Interviewer: This site mixes aromatic rings, which favor being covered, with charged and polar loops, which need partners in exchange for the water they lose. How can a small helical binder satisfy both? The target is a lipocalin-like domain-containing protein from Emticicia.

Target sequence: MKNTVLLLVLLSALACKKPGEYVEPDWNKMFPIESRTFSLRFPTQDWKLVNQQGTDSYVGYFERGADKIYFDYGWYNGTINKDSNPKPLYYEETKIDGHKALIAKQPDGNDILLRAIIYQDSMTSTALSILNPSNEQEIISIFKTHRFK

Starting minibinder, 63 residues: SKALEALRRAFEEFFRENPEDIDNPDNPRLQELAEKAMQLPPEVRRELRRFVRRLQRRYREQQ

Predicted complex (target, then binder):
Amino acid sequence: MKNTVLLLVLLSALACKKPGEYVEPDWNKMFPIESRTFSLRFPTQDWKLVNQQGTDSYVGYFERGADKIYFDYGWYNGTINKDSNPKPLYYEETKIDGHKALIAKQPDGNDILLRAIIYQDSMTSTALSILNPSNEQEIISIFKTHRFK
Amino acid sequence: SKALEALRRAFEEFFRENPEDIDNPDNPRLQELAEKAMQLPPEVRRELRRFVRRLQRRYREQQ
């Protein structure tokens, strides 16, 4: 009886998680990092912010090991064309904290570029990008935590 | 400069004619103006940015 129940619970846990599938942590269990103009939340505490000097925009990156999420907060970061050539492998138009946002996975030769643009207004936005992320779904979930300050 | 003054006038005309687009990043005419503005030297672009933010505030308050 006890061994049968334990086996069913173990099988249920294994059946609920596919290999390579990312399980998004609760918002309250994510760790915020504040930049000058926005915040992101991270599923682990091993991310750090590195500010860089821009000319008339605010630039830098968040890093964990080989993963670097570059940011550019400033005037007009362009758009993401869902019908570009080559076409994005993934494209999402959504809202993040009530702001229009575009998220895309774009081929770049043998590389993969994962991007987001979150619009503060008609002229100002946060652009986020990472080349060859170790876990694409984890990075998308981090992008979706964006909040303007 | 002549480029700065032309862009100031163009942005003012745009927001006067299209006040609903103050928070709309998708207007093609506004995107064209922004692309031209990005060709200015950085210090001139910062001056234009302050002017455009004042315009956005003014026309937003009139709605």

Designer: The structures and binding effects here are all model predictions, so experiments might show something different. Each mutant is compared with the baseline, the best design so far.

Interviewer: If the binder acquires P25→W, which way does binding move?

Designer: Downward, the predictions say. Binder P25 sits in a loop against target Y119, and the mutant has no dependable placement. Proline's rigidity or compactness may matter there.

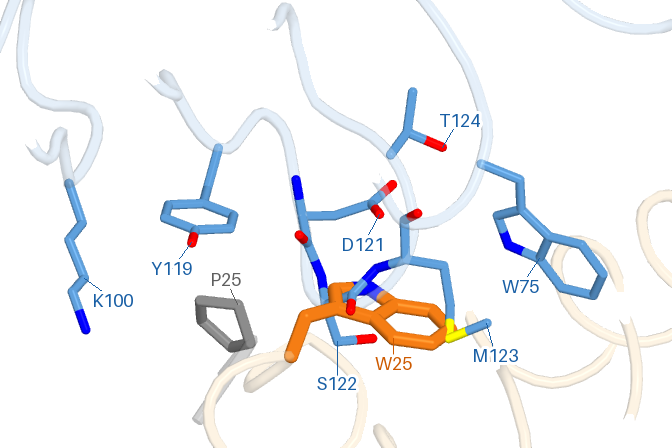
P25→W overlaid on the baseline pose near target K100, Y119 and S122, with the old side chain gray, the new one orange and target residues blue. Here and below, any dashes link polar atoms that lie close in one sampled model; the text goes by what most predictions agree on, which may be fewer bonds.

Interviewer: Is D26→N bad news for binding?

Designer: Yes, it's predicted to be. In that same loop, D26 forms a salt bridge with target K100. Asparagine keeps the size but drops the charge, which probably explains why the docking becomes uncertain.

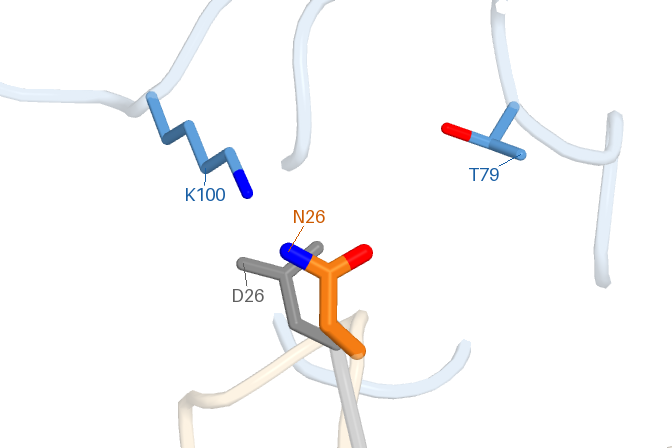
D26→N with target T79 and K100.

Interviewer: Do I22→F and D23→E together improve affinity?

Designer: No, computed affinity drops. In helix 2, I22 hydrogen-bonds through its backbone to target S122, while D23 grazes target D121 and S122. The mutant finds no clear position. Extra bulk may disturb that pairing, but either substitution could be responsible.

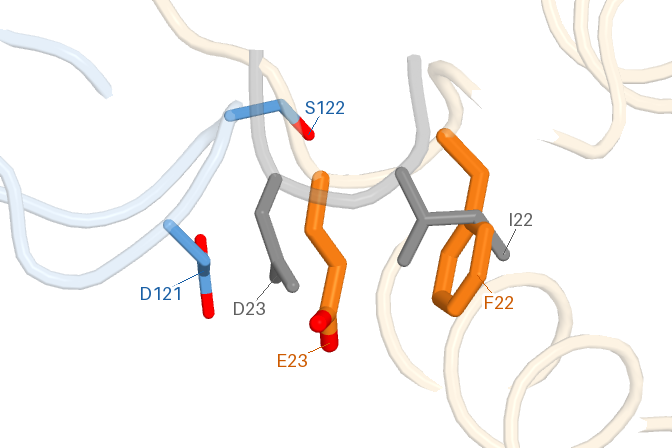
I22→F and D23→E with target D121 and S122.

Interviewer: Suppose I order F15→T. Does it bind better or worse?

Designer: Worse, by prediction, with no reliable bound arrangement. F15 in helix 1 only brushes target S122, so its ring may matter more for supporting the binder's own fold.

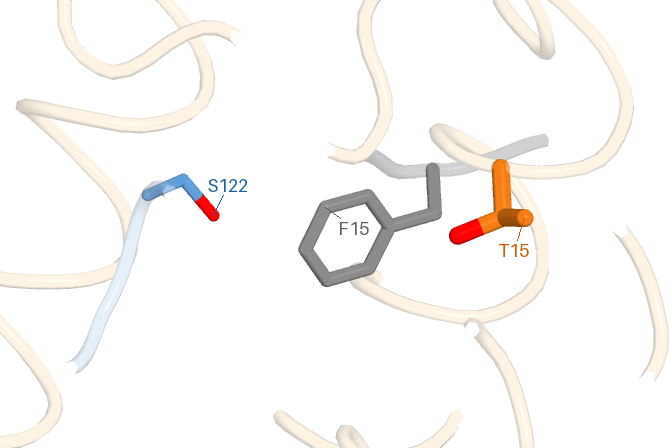
F15→T with target S122.

Interviewer: Does L30→M with E35→D compromise recognition?

Designer: Yes, modelled recognition suffers. In helix 3, L30 rests against target S122 and M123, and E35 against target Y76. The mutant cannot be placed reliably. A floppier methionine or a shorter aspartate could loosen the fit, but their effects aren't separable.

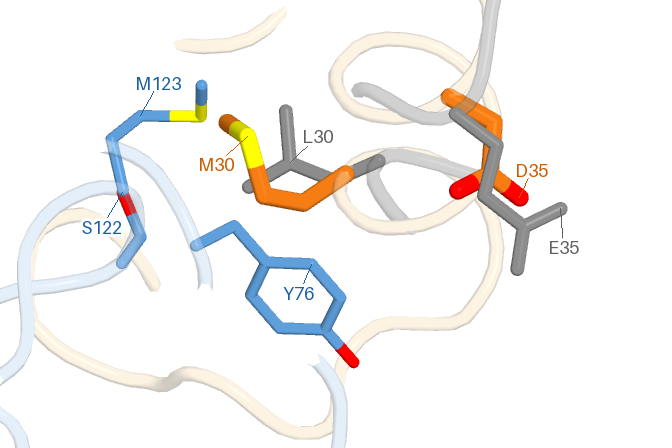
L30→M and E35→D with target Y76, S122 and M123.

Interviewer: Where does binding go with L30→R alone?

Designer: Most likely down, as the predicted complex is again uncertain. Leucine's compact, nonpolar shape may suit the space beside target S122 and M123 better than a long, charged chain.

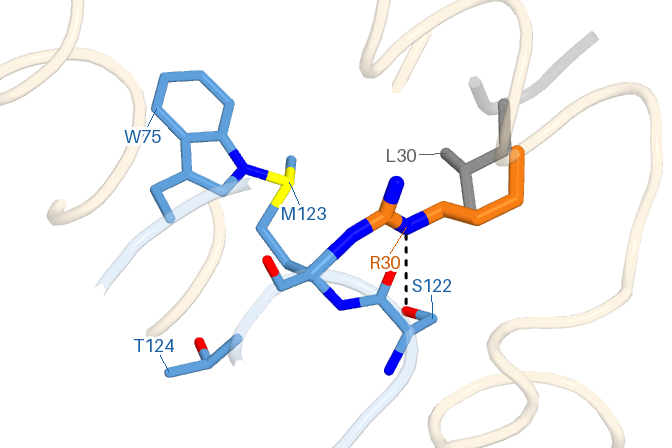
L30→R with target W75, S122 and M123.

Interviewer: Is M38→G bad news?

Designer: Yes, binding is expected to weaken. M38 in helix 3 makes only glancing contact with target W75, yet the mutant has no settled position. Removing the side chain and making the backbone more flexible may destabilize the helix.

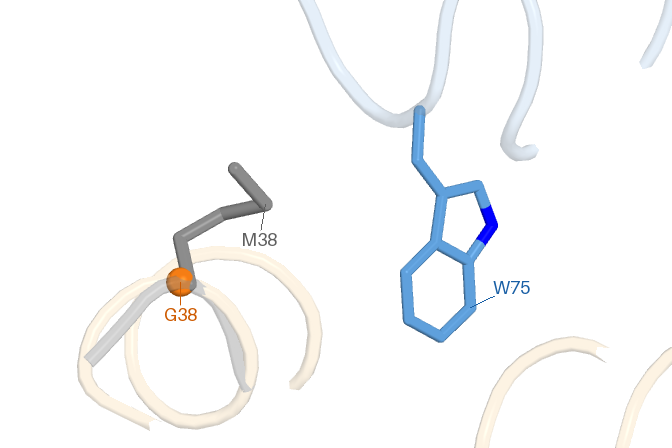
M38→G overlaid on the baseline pose near target W75.

Interviewer: Does P25→Y improve affinity?

Designer: No, predicted affinity drops. Proline's contact with target Y119 gives way to an ill-defined complex, as it does with tryptophan. Both results suggest this binder loop accommodates a large aromatic poorly.

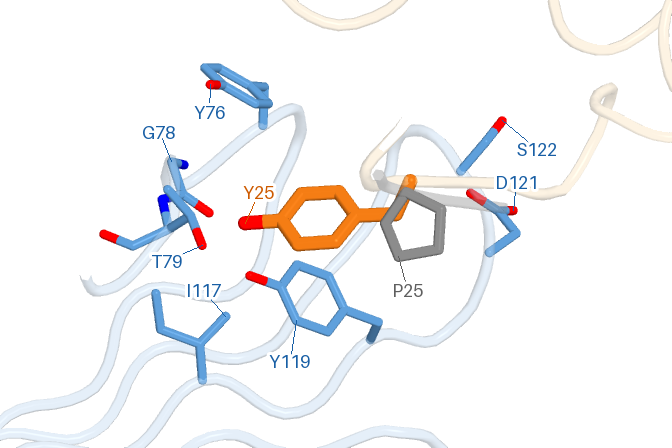
P25→Y overlaid on the baseline pose near target Y76, Y119 and D121.

Interviewer: Would F11→Y bind better or worse than the baseline?

Designer: Worse, as computed. F11 in helix 1 lies against target M123, and the tyrosine mutant has no convincing fit. Its added hydroxyl may be costly to bury in nonpolar surroundings.

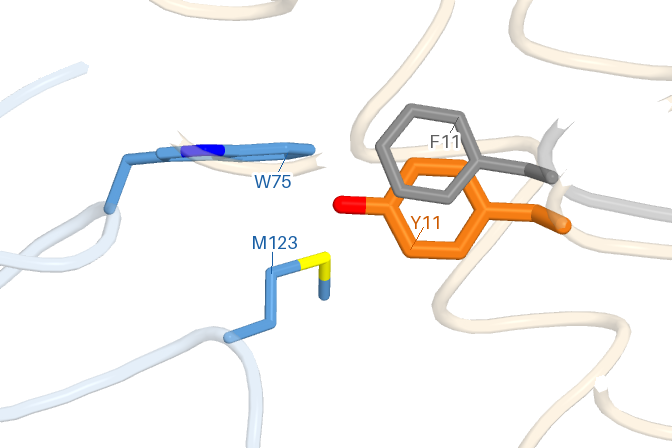
F11→Y with target W75 and M123.

Interviewer: Does D21→L compromise recognition?

Designer: No, predicted recognition is about the same. Either residue at this helix 2 position only skims target S122, so the charge seems dispensable. Binder R45 loses its packing against target W75 without evident cost. The substitution isn't kept.

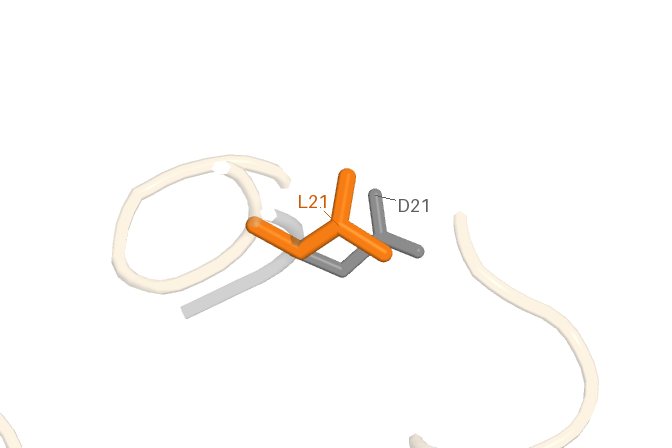
D21→L, with no target residue near enough to draw.

Interviewer: If the baseline acquires R49→L, where does binding move?

Designer: Downward, in the model. R49 in helix 4 lies against target W75, and with leucine the placement becomes doubtful. Arginine's reach and positive charge may suit that ring and the nearby target D56.

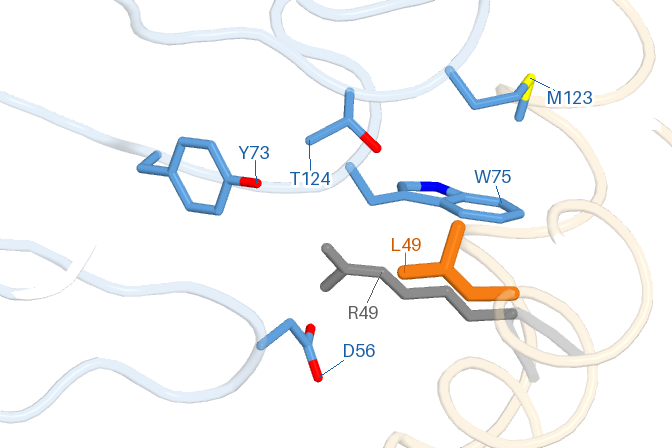
R49→L with target D56, Y73 and W75.

Interviewer: Is A34→S bad news for binding?

Designer: Yes, according to the prediction. A34 in helix 3 nestles against target Y76 and M123, while the mutant lacks a trustworthy pose. Serine may bring in a polar group without the reach to find it a partner.

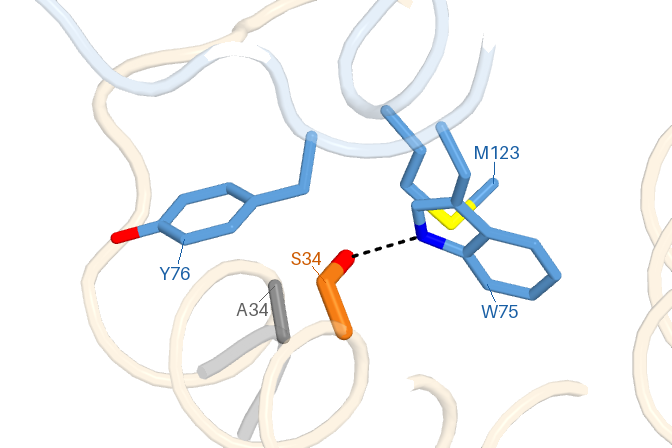
A34→S with target W75, Y76 and M123.

Interviewer: Does I22→V improve affinity?

Designer: Yes, predicted affinity improves. V22 keeps the same backbone hydrogen bonds to target S122, so the contacts don't explain the gain. This mutant replaces the starting design as the baseline.

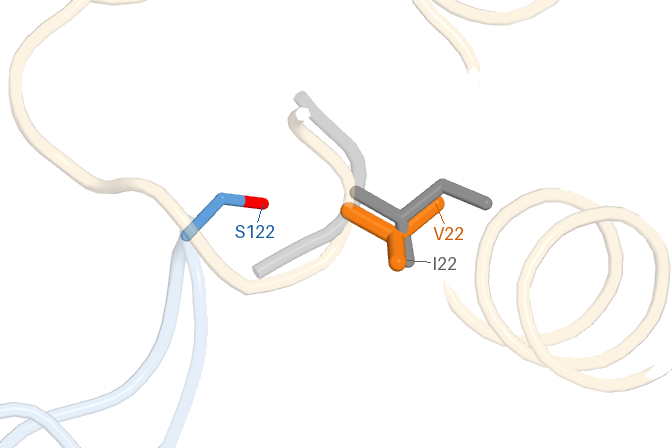
I22→V with target S122.

Interviewer: I'm considering ordering P42→R. Better or worse?

Designer: Neither, it's computed to be about the same. In this baseline, P42 in helix 4 just reaches target T55 and D56, whereas arginine packs against D56. Restraining a flexible chain may offset that added contact. Proline stays.

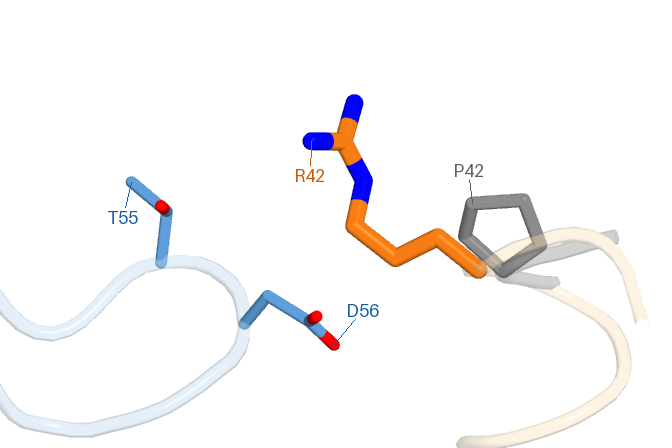
P42→R with target T55 and D56.

Interviewer: Does A34→K compromise recognition?

Designer: No, modelled recognition improves. Lysine retains alanine's packing against target Y76 and M123, adds target W75, and hydrogen-bonds to the backbones of W75 and M123. Unlike serine, it plausibly has enough hydrocarbon to pack and enough length to satisfy its polar tip.

Elsewhere, binder R49 gains a salt bridge to target D56, and binder V52 and Q56 settle against target M123. Binder E35 loses its hydrogen bond and packing with target Y76, and binder R45 comes off target W75. K34 joins V22 in the baseline.

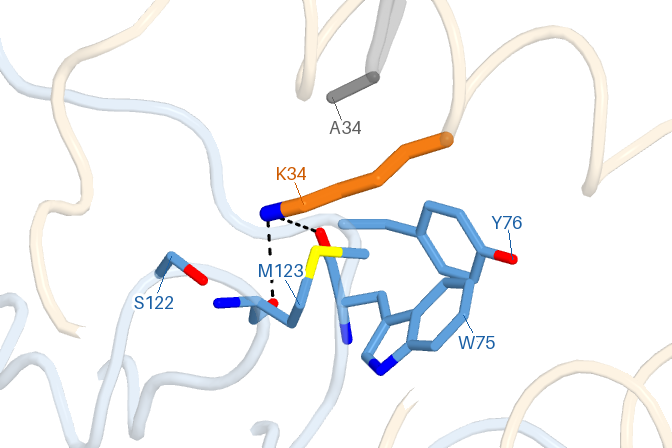
A34→K with target W75, Y76, S122 and M123.

Interviewer: With V22→T and R53→L together, which way does binding move?

Designer: Sharply downward, the predictions say, leaving no credible pose. V22 pairs its backbone with target S122, while R53 in helix 4 has no lasting target contact. A polar threonine might unsettle that pairing, or leucine might alter the binder itself, but neither can be singled out. Both are discarded.

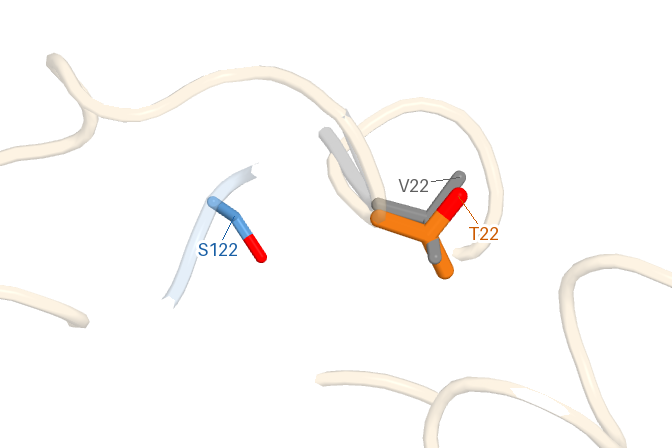
V22→T with target S122.

Interviewer: Is Q31→K with M38→Q bad news?

Designer: No, it's good news for predicted binding. Both lie in helix 3. Position 31 makes no persistent target contact before or after, and glutamine at 38 leans on target Y76 as methionine does in the baseline. Binder K34 gains a backbone hydrogen bond to that tyrosine. Neither substitution can take the credit alone, and both carry forward.

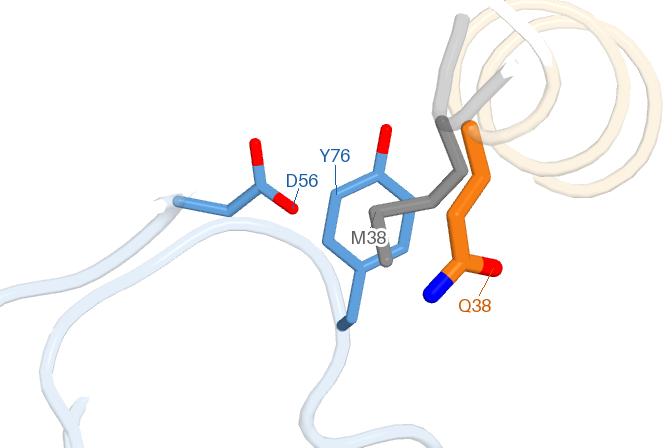
M38→Q with target D56 and Y76.

Interviewer: Does F14→H improve affinity?

Designer: Yes, computed affinity improves, and H14 is kept. Neither residue at this helix 1 position steadily touches the target, so the effect is probably indirect. Binder D21 gains a backbone hydrogen bond to target S122, and binder D23 no longer sits close to the like charge of target D121. Those changes may outweigh binder L30 losing its packing against target S122 and M123.

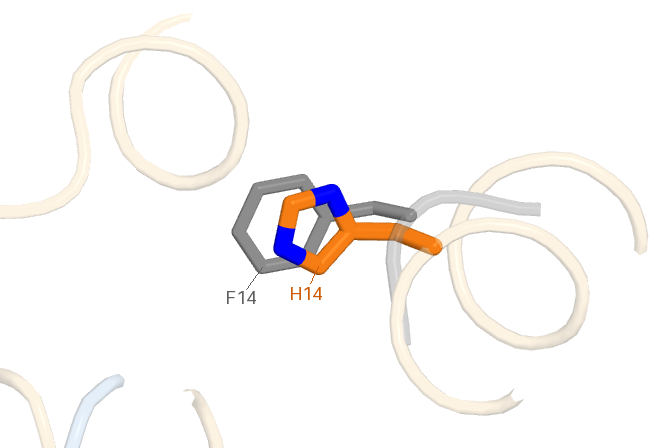
F14→H, with no target residue near enough to draw.

Interviewer: Which design comes out best overall?

Designer: The one carrying F14→H, I22→V, Q31→K, A34→K and M38→Q. It is predicted to bind far better than the start, with a confidently modelled interface.

Its sequence: SKALEALRRAFEEHFRENPEDVDNPDNPRLKELKEKAQQLPPEVRRELRRFVRRLQRRYREQQ

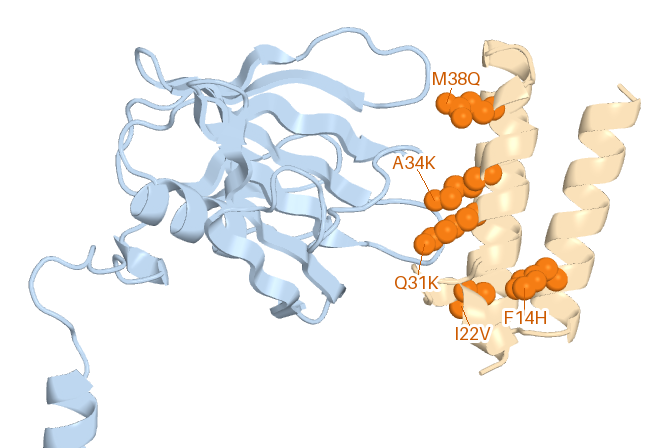
The whole final complex, with the target pale blue, the binder pale orange and side chains that differ from the start as orange spheres.

Interviewer: What does this target want from a binder?

Designer: The predictions favor covering target W75, Y76 and M123 while satisfying the polar groups around them. Lysine at binder position 34 does both. Phenylalanine at 11 and valine at 52 supply nonpolar packing against W75 and M123, and glutamine at 38 lies against Y76.

Around that patch, they favor backbone hydrogen bonds from binder positions 21 and 22 to target S122, with a small nonpolar valine at 22. Binder Q56 adds hydrogen bonds to target D121 and S122, and a compact binder P25 meets target Y119. Charges are matched, with binder D26 facing target K100, and binder R45 and R49 facing target D56. Away from the contact surface, histidine is preferred to phenylalanine at binder position 14.

On the binder, the predictions disfavor large aromatics at 25, neutral asparagine at 26, added hydroxyls at 11 and 34, threonine at 15, arginine at 30, glycine at 38 and leucine at 49. A polar group near the target's aromatic patch appears to pay off when it can reach a partner.